Student: The target is a STAS domain-containing protein from Actinoplanes, possibly just one domain of it: MTVPYLPLPAAENEAINVPPPSVTSSGTTALIEIGVRGRWSYELGADVSAGIRQQLVQRPSAMIIDLCELLDAEGTSLALWLATRRACTAIRPPIALALCLPARTMLDRRLRRIDPTRLPRFTTMCEARAAMTKRRKSADLTVRR

The starting design is a 75-residue minibinder: QKEKEEAERKMFRQFLEFLSQFLSIVIRLNEEEERERNPSGGGESEEKEEEKEVQRELRRILEEDFEELKEVLRD

The predicted pose of the binder on its target:
């Protein structure tokens, strides 16, 4: 009986509670924010990579990637964040990068092996913005003019 | 265990794929920055050289970051 596909059962509705996959960006060249939502997949990873590349060509001073709405139970998105970090450090001048993600996820556990000064991580966007804004202001104020 | 080892190899391969996609942009941006600092310098029409530079930079990153990557990707 495959004809009635009105999916009302609660067990299958658990998948409906996951946001549709999407990548968004906002902000200015001083601070770009990239939001990633939905269940991690090969297709979402390609979209995120493309979105990141689009922002890199703008030469932002700083970038925050918001992963708080990303569902990545196995932490397999890790590869993309490490590649992003490496790209940001290789660009001249370097781009400051931070991640925002929930604590106690598999991804958080994997990332804890990285020195936090090399890849800052926050649990809220408010904290991430505050930290990245302070960094930008400090750089500006060291020049007396 | 073989399943964990296979998962680590897959993640490492994905890392290389993403990094390769980013390196073309990194190299172009760094070349533009260098030209802005030294306008007399040339680098005109060397697209084959850019591809070779991507491969050199990828190899350099792998040599410098290999131990860290293994540790982070091991889980």
């Amino acid at each position: 009986m495959t004809v009635p596909y009105l999916p009302l059962p609660a067990a299958e509705n658990e998948a409906i509670n996951v946001p549709p996959p999407s990548v968004t960006s906002s902000g200015t060249t001083a601070l770009i924010e990239i939001g990633v939502r939905g269940r991690w997949s090969y297709e979402l990873g390609a979209d995120v990579s493309a979105g990141i590349r689009q922002q890199l060509v703008q030469r932002p001073s700083a970038m925050i990637i918001d992963l708080c709405e990303l569902l990545d139970a196995e932490g397999t998105s890790l590869a993309l964040w490490l590649a992003t970090r490496r790209a940001c450090t290789a660009i001249r001048p370097p781009i400051a990068l931070a991640l925002c993600l929930p604590a106690r996820t598999m991804l958080d556990r994997r990332l804890r092996r990285i020195d936090p000064t090399r890849l800052p991580r926050f649990t809220t966007m408010c904290e991430a913005r505050a930290a990245m804004t302070k960094r930008r202001k400090s750089a500006d104020l060291t020049v007396r003019r | 265990q073989k399943e964990k080892e296979e998962a680590e190899r897959k993640m490492f391969r994905q890392f290389l794929e993403f990094l390769s996609q980013f390196l073309s942009i990194v190299i172009r941006l760094n070349e533009e920055e260098e030209r802005e600092r030294n306008p007399s310098g040339g680098g005109e029409s060397e697209e084959k050289e850019e591809e070779k530079e991507v491969q050199r930079e990828l190899r350099r990153i792998l040599e410098e970051d290999f131990e860290e990557l293994k540790e982070v990707l091991r889980d």

How does it sit?

Tutor: It binds through two helices. The first lays F15, F18, F22 and V26 along a largely nonpolar target surface that includes A79, L80, A83, A87 and I91. The second brings acidic residues to the target's R85, R86, R113 and R118. All structures and binding effects here are computed, not measured. Every change is in the binder, and each mutant is compared with the working design, the best so far.

Student: What do N30S and D65I do?

Tutor: Predicted affinity falls sharply. N30 hydrogen-bonds to the backbone of the target's A90 and R92, which the shorter serine scarcely reaches. I65 lies against the target's R86 but cannot form aspartate's salt bridge. Either loss could be responsible.

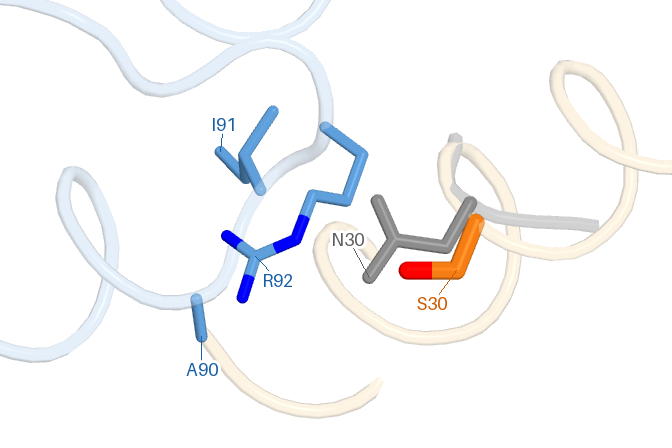
N30S near the target's A90, I91 and R92, with the old side chain gray, the new one orange and target residues blue. Here and below, any dashes link polar atoms that lie close in one sampled model; only those that persist from model to model count as bonds in the text.

Student: And V26W with L73I?

Tutor: The score hardly moves. Tryptophan keeps valine's contacts with the target's A90 and I91 and trades A87 for R86, suggesting room for bulk. I73 only grazes the target's L78, where leucine packs.

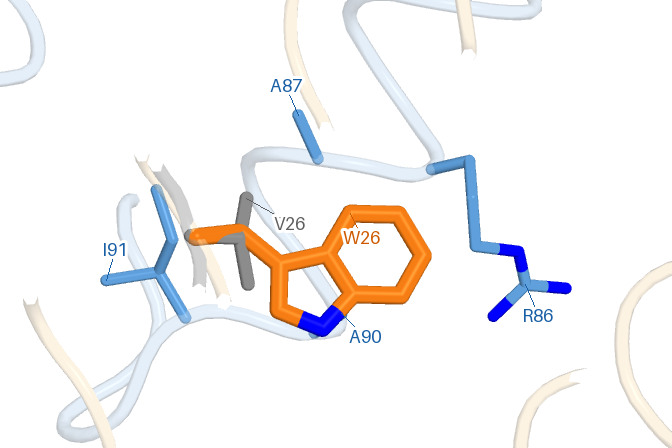
V26W beside the target's R86, A87, A90 and I91.

Student: How about L19I and Q21T?

Tutor: They are computed to be neutral. I19 stays against the target's R86 and adds A83. Threonine keeps glutamine's hydrogen bond to the target's R53 but loses the one to S49, which seems dispensable.

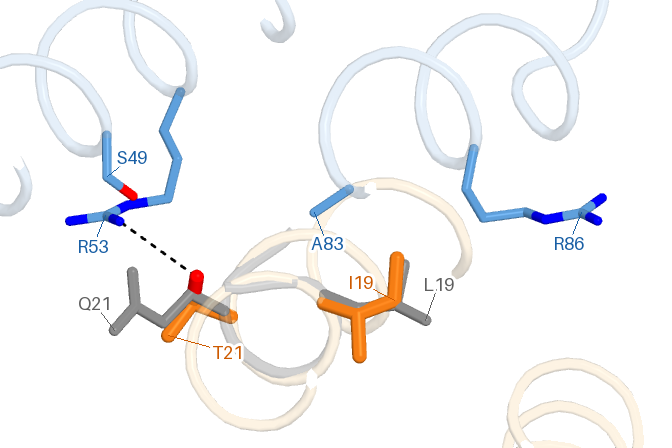
Q21T and L19I with the target's S49, R53, A83 and R86.

Student: R60Y plus E71D?

Tutor: Predicted affinity holds level. Neither residue at 60 has a lasting target contact. D71 loses the salt bridge to the target's R113 but keeps the backbone hydrogen bond.

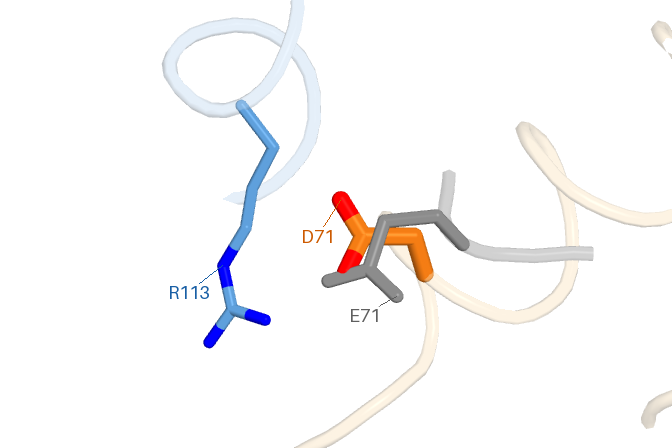
E71D next to the target's R113.

Student: What about Q14L and E32S?

Tutor: By the score, it is a tie. Glutamine only brushes the target, whereas L14 packs against its Y42. Serine gives up the salt bridge to the target's R59. The effects may cancel, or both may be small.

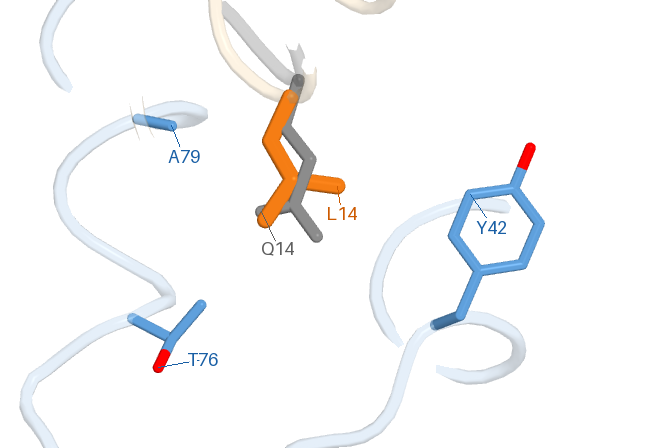
Q14L with the target's Y42, T76 and A79.

Student: And Q14D with E32D?

Tutor: This mutant is about as likely to bind, by the model. D14 makes little contact, and D32 falls short of bridging to the target's R59. With no new packing to compensate, that bridge looks expendable.

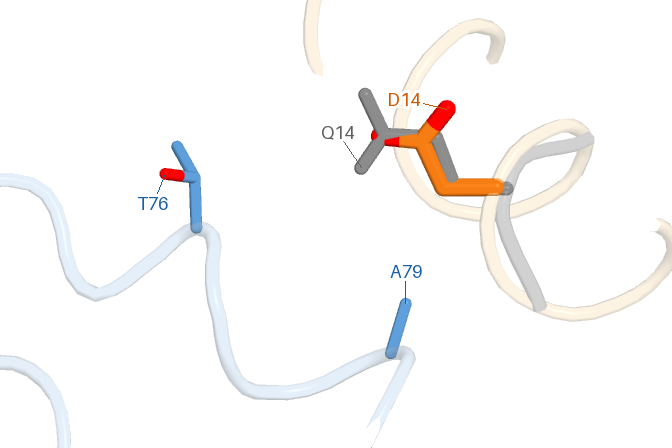
Q14D near the target's T76 and A79.

Student: What happens with F18A and N30L?

Tutor: They are computed to be strongly unfavorable, and no reliable pose emerges. Alanine removes the ring that covers the target's G45, S49, A79 and L80. Leucine cannot make asparagine's side-chain hydrogen bonds. Their shares of the damage are unknown.

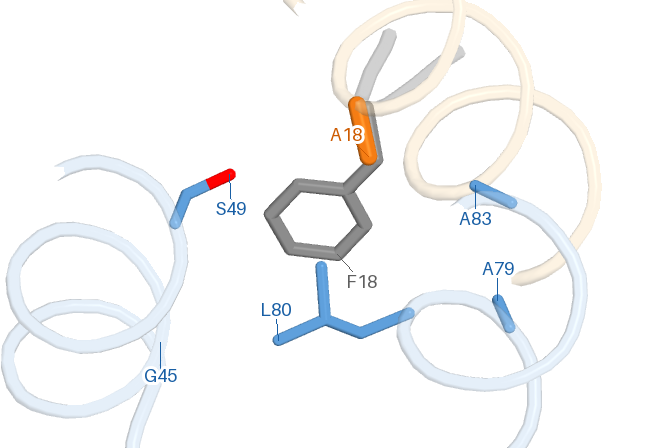
F18A with the target's G45, S49, A79, L80 and A83.

Student: Q21E together with E32D?

Tutor: Predicted affinity is essentially unchanged. Glutamate keeps the hydrogen bond to the target's S49 and turns the one with R53 into a salt bridge, while D32 again loses the R59 bridge. Exposed charge pairs often add little, since water competes for them.

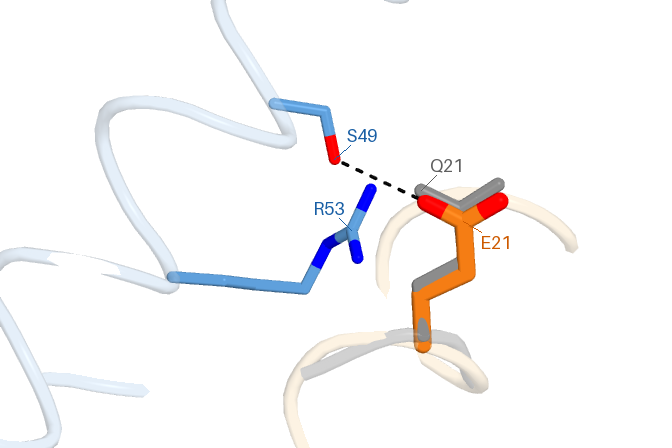
Q21E beside the target's S49 and R53.

Student: E33D and E71D?

Tutor: The pair is computed to make little difference. Though shorter, D33 still bridges to the target's R59, and D71 again keeps only its backbone bond to R113.

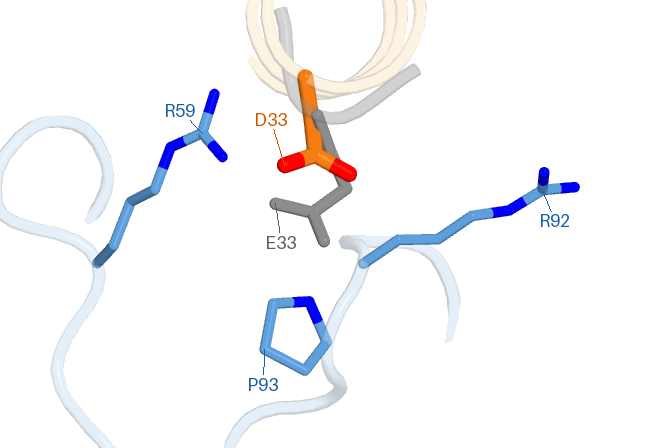
E33D with the target's R59, R92 and P93.

Student: What do L29A and D75N give?

Tutor: Predicted affinity rises, and this becomes the working design. A29 still packs against the target's R59 and I91, giving up V57 and a backbone bond, while the binder's F22 and I25 now reach the target's L56. Perhaps less bulk lets the helix settle. N75 hydrogen-bonds to the target's R110, where aspartate only skims R113. Either change could be the cause.

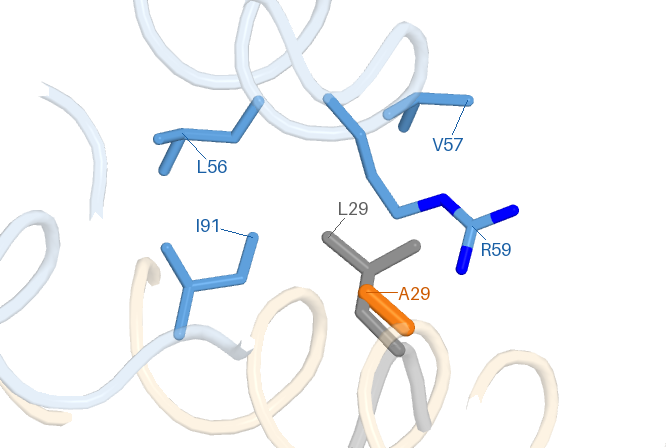
L29A among the target's L56, V57, R59 and I91.

Student: From there, E33R and V72I?

Tutor: The mutant is level by the score. Position 33 now rests on the target's R92, and arginine adds P93. I72 keeps valine's contacts with the target's L82 and I114 and adds packing on L78 and R113, without evident benefit.

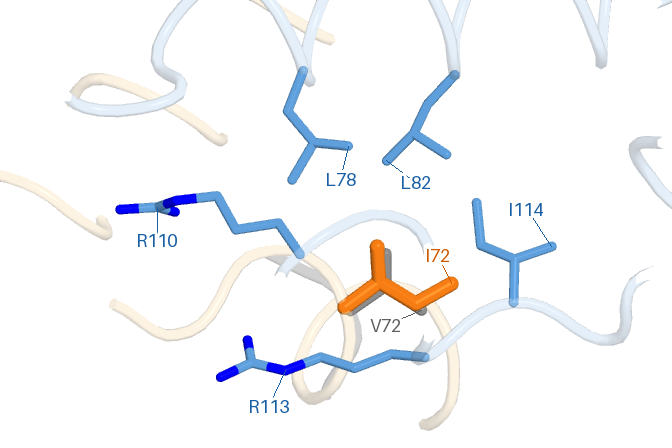
V72I with the target's L78, L82, R110, R113 and I114.

Student: M11L with E32N?

Tutor: Predicted affinity stays put. Leucine, nonpolar like methionine, holds the target's T76 but lets go of A79. E32 is already scarcely touching the target's R59, so asparagine has little to lose.

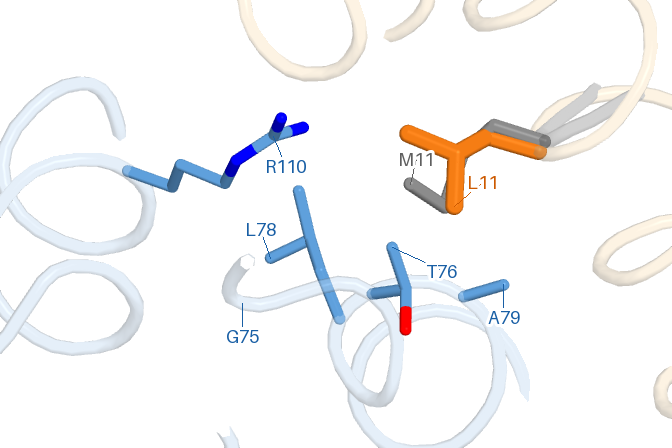
M11L near the target's G75, T76, L78, A79 and R110.

Student: And L19I with E64F?

Tutor: This mutant is far less likely to bind, by the model, and has no trustworthy pose. L19 packs on the target's R86, and E64 forms a salt bridge with it. Since L19I is tolerated in an earlier mutant, suspicion falls on replacing that acid with a bulky ring, though E64F is never tested alone.

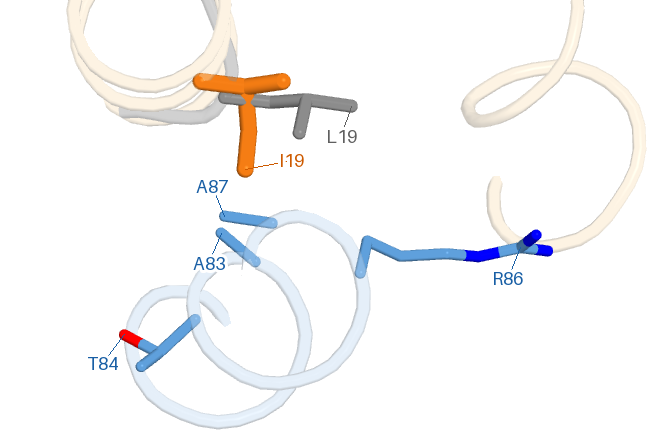
L19I beside the target's A83, T84, R86 and A87.

Student: E71A and R74L?

Tutor: They are computed to be roughly neutral. A71 keeps the backbone bond to the target's R113, which needs no particular side chain. L74 loses its own bond to R113, while the binder's L19, E68 and V72 gain contacts that may compensate.

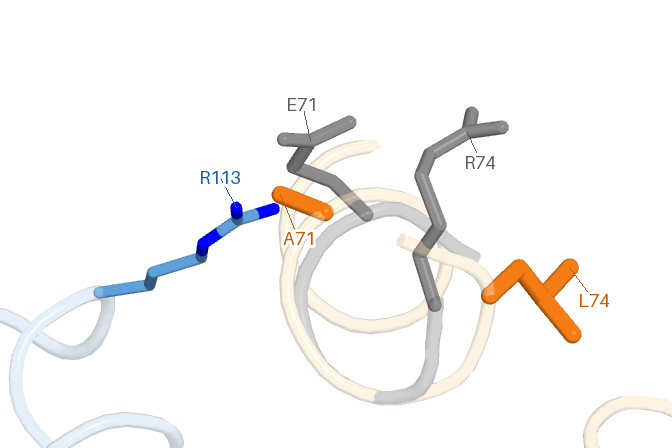
E71A and R74L by the target's R113.

Student: What about F18R with E36K?

Tutor: Predicted affinity drops steeply, leaving no dependable pose. Arginine puts a charge where phenylalanine covers the target's A79 and L80. Lysine replaces an acid paired with the target's R59, inviting repulsion. Both are plausible causes.

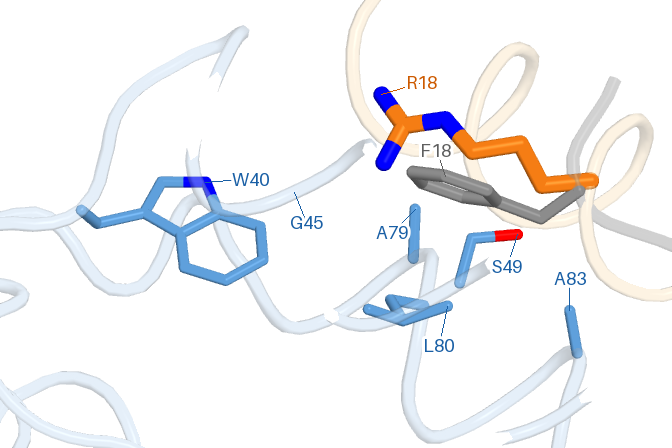
F18R with the target's W40, G45, S49, A79, L80 and A83, the mutant laid onto the earlier design's pose.

Student: M11T and E36Y?

Tutor: The mutant is far inferior by the score, and the binder shifts position. The small, polar threonine loses methionine's packing on the target's T76 and A79, and tyrosine loses the R59 salt bridge. The binder's V72 and R74 also lose their backbone bonds to the target's R113. Neither change can be singled out.

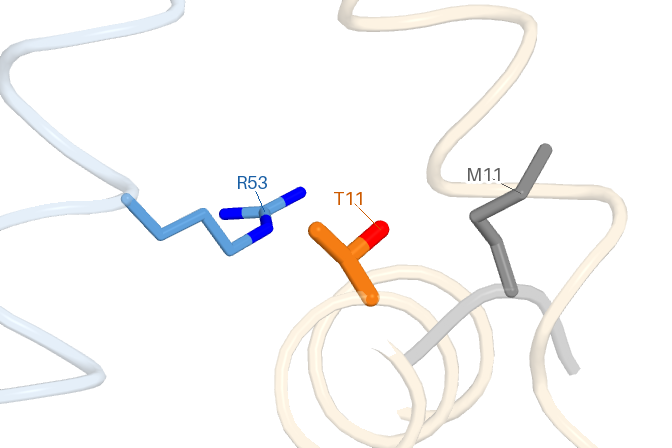
M11T with the target's R53, the old binder laid onto the new pose.

Student: How do K10R and I61G fare?

Tutor: They are computed to be favorable, so both enter the working design. Position 10 has no lasting target contact either way. Isoleucine packs on the target's R86, whereas glycine makes a backbone hydrogen bond to it, and the binder's E32 and E50 gain bridges to the target's R59 and R92. Removing the side chain may allow a closer approach, but I61G is not isolated.

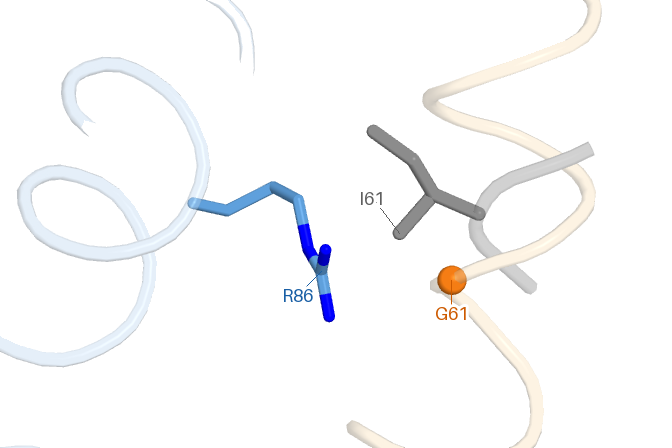
I61G against the target's R86.

Student: Then E17K with V72I?

Tutor: Predicted affinity barely changes. E17 has no stable contact, and lysine merely brushes the target's Y42. I72 packs on the same target residues as valine: L78, R110 and I114.

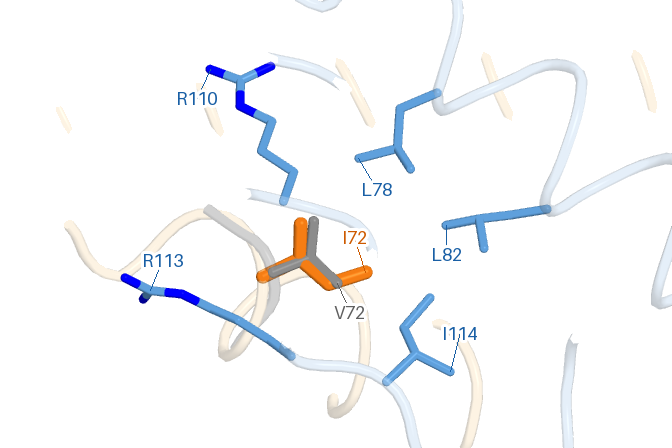
V72I among the target's L78, L82, R110, R113 and I114.

Student: And V26I with E57P?

Tutor: This mutant is inferior by the score. I26 keeps valine's contacts with the target's A87, A90 and I91. Proline removes the salt bridge to the target's R92 and tends to distort helices, so it is the likelier cause.

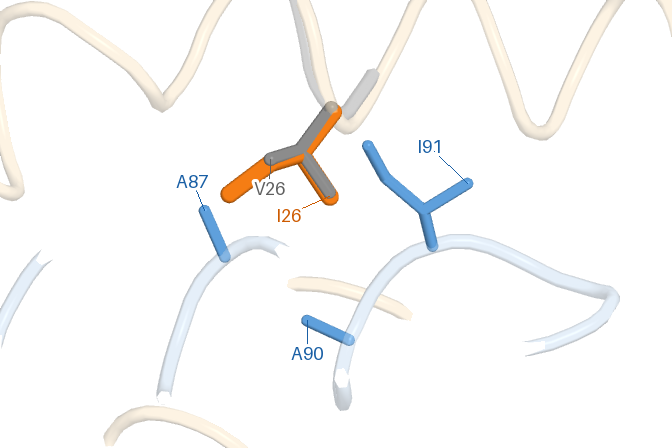
V26I with the target's A87, A90 and I91.

Student: Which design comes out best?

Tutor: The one carrying K10R, L29A, I61G and D75N, which is far superior to the start by the score and has a confidently predicted interface: QKEKEEAERRMFRQFLEFLSQFLSIVIRANEEEERERNPSGGGESEEKEEEKEVQRELRRGLEEDFEELKEVLRN

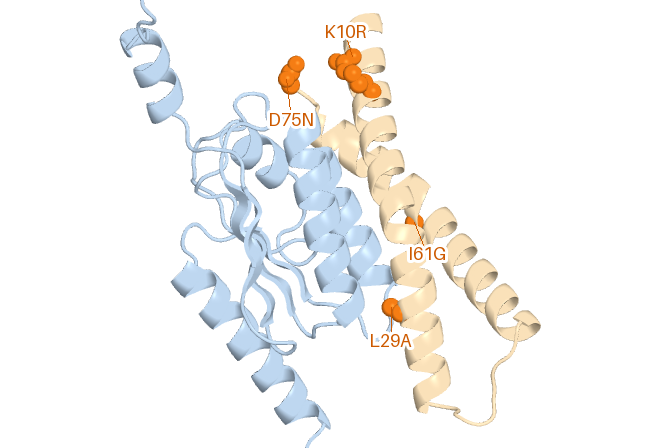
The final complex, with the target pale blue, the binder pale orange and side chains differing from the start as orange spheres.

Student: So what does this target want?

Tutor: The predictions favor a nonpolar core, with the binder's F15, F18, F22, I25 and V26 covering the target's L56, A79, L80, A83, A87 and I91. F15, F22 and I25 are never changed, so their case rests on contacts. The models also favor methionine or leucine at 11, asparagine at 30 for the target's backbone, and acids at 36, 57, 64 and 65 facing its arginines. Small residues at 29 and 61 accompany the predicted gains, while 14, 21, 32, 33 and 71 tolerate variety.

The predictions argue against a small or charged residue at 18, losing N30 or those acids, and proline in the second helix. Because the changes come in pairs, each single-position lesson remains an inference.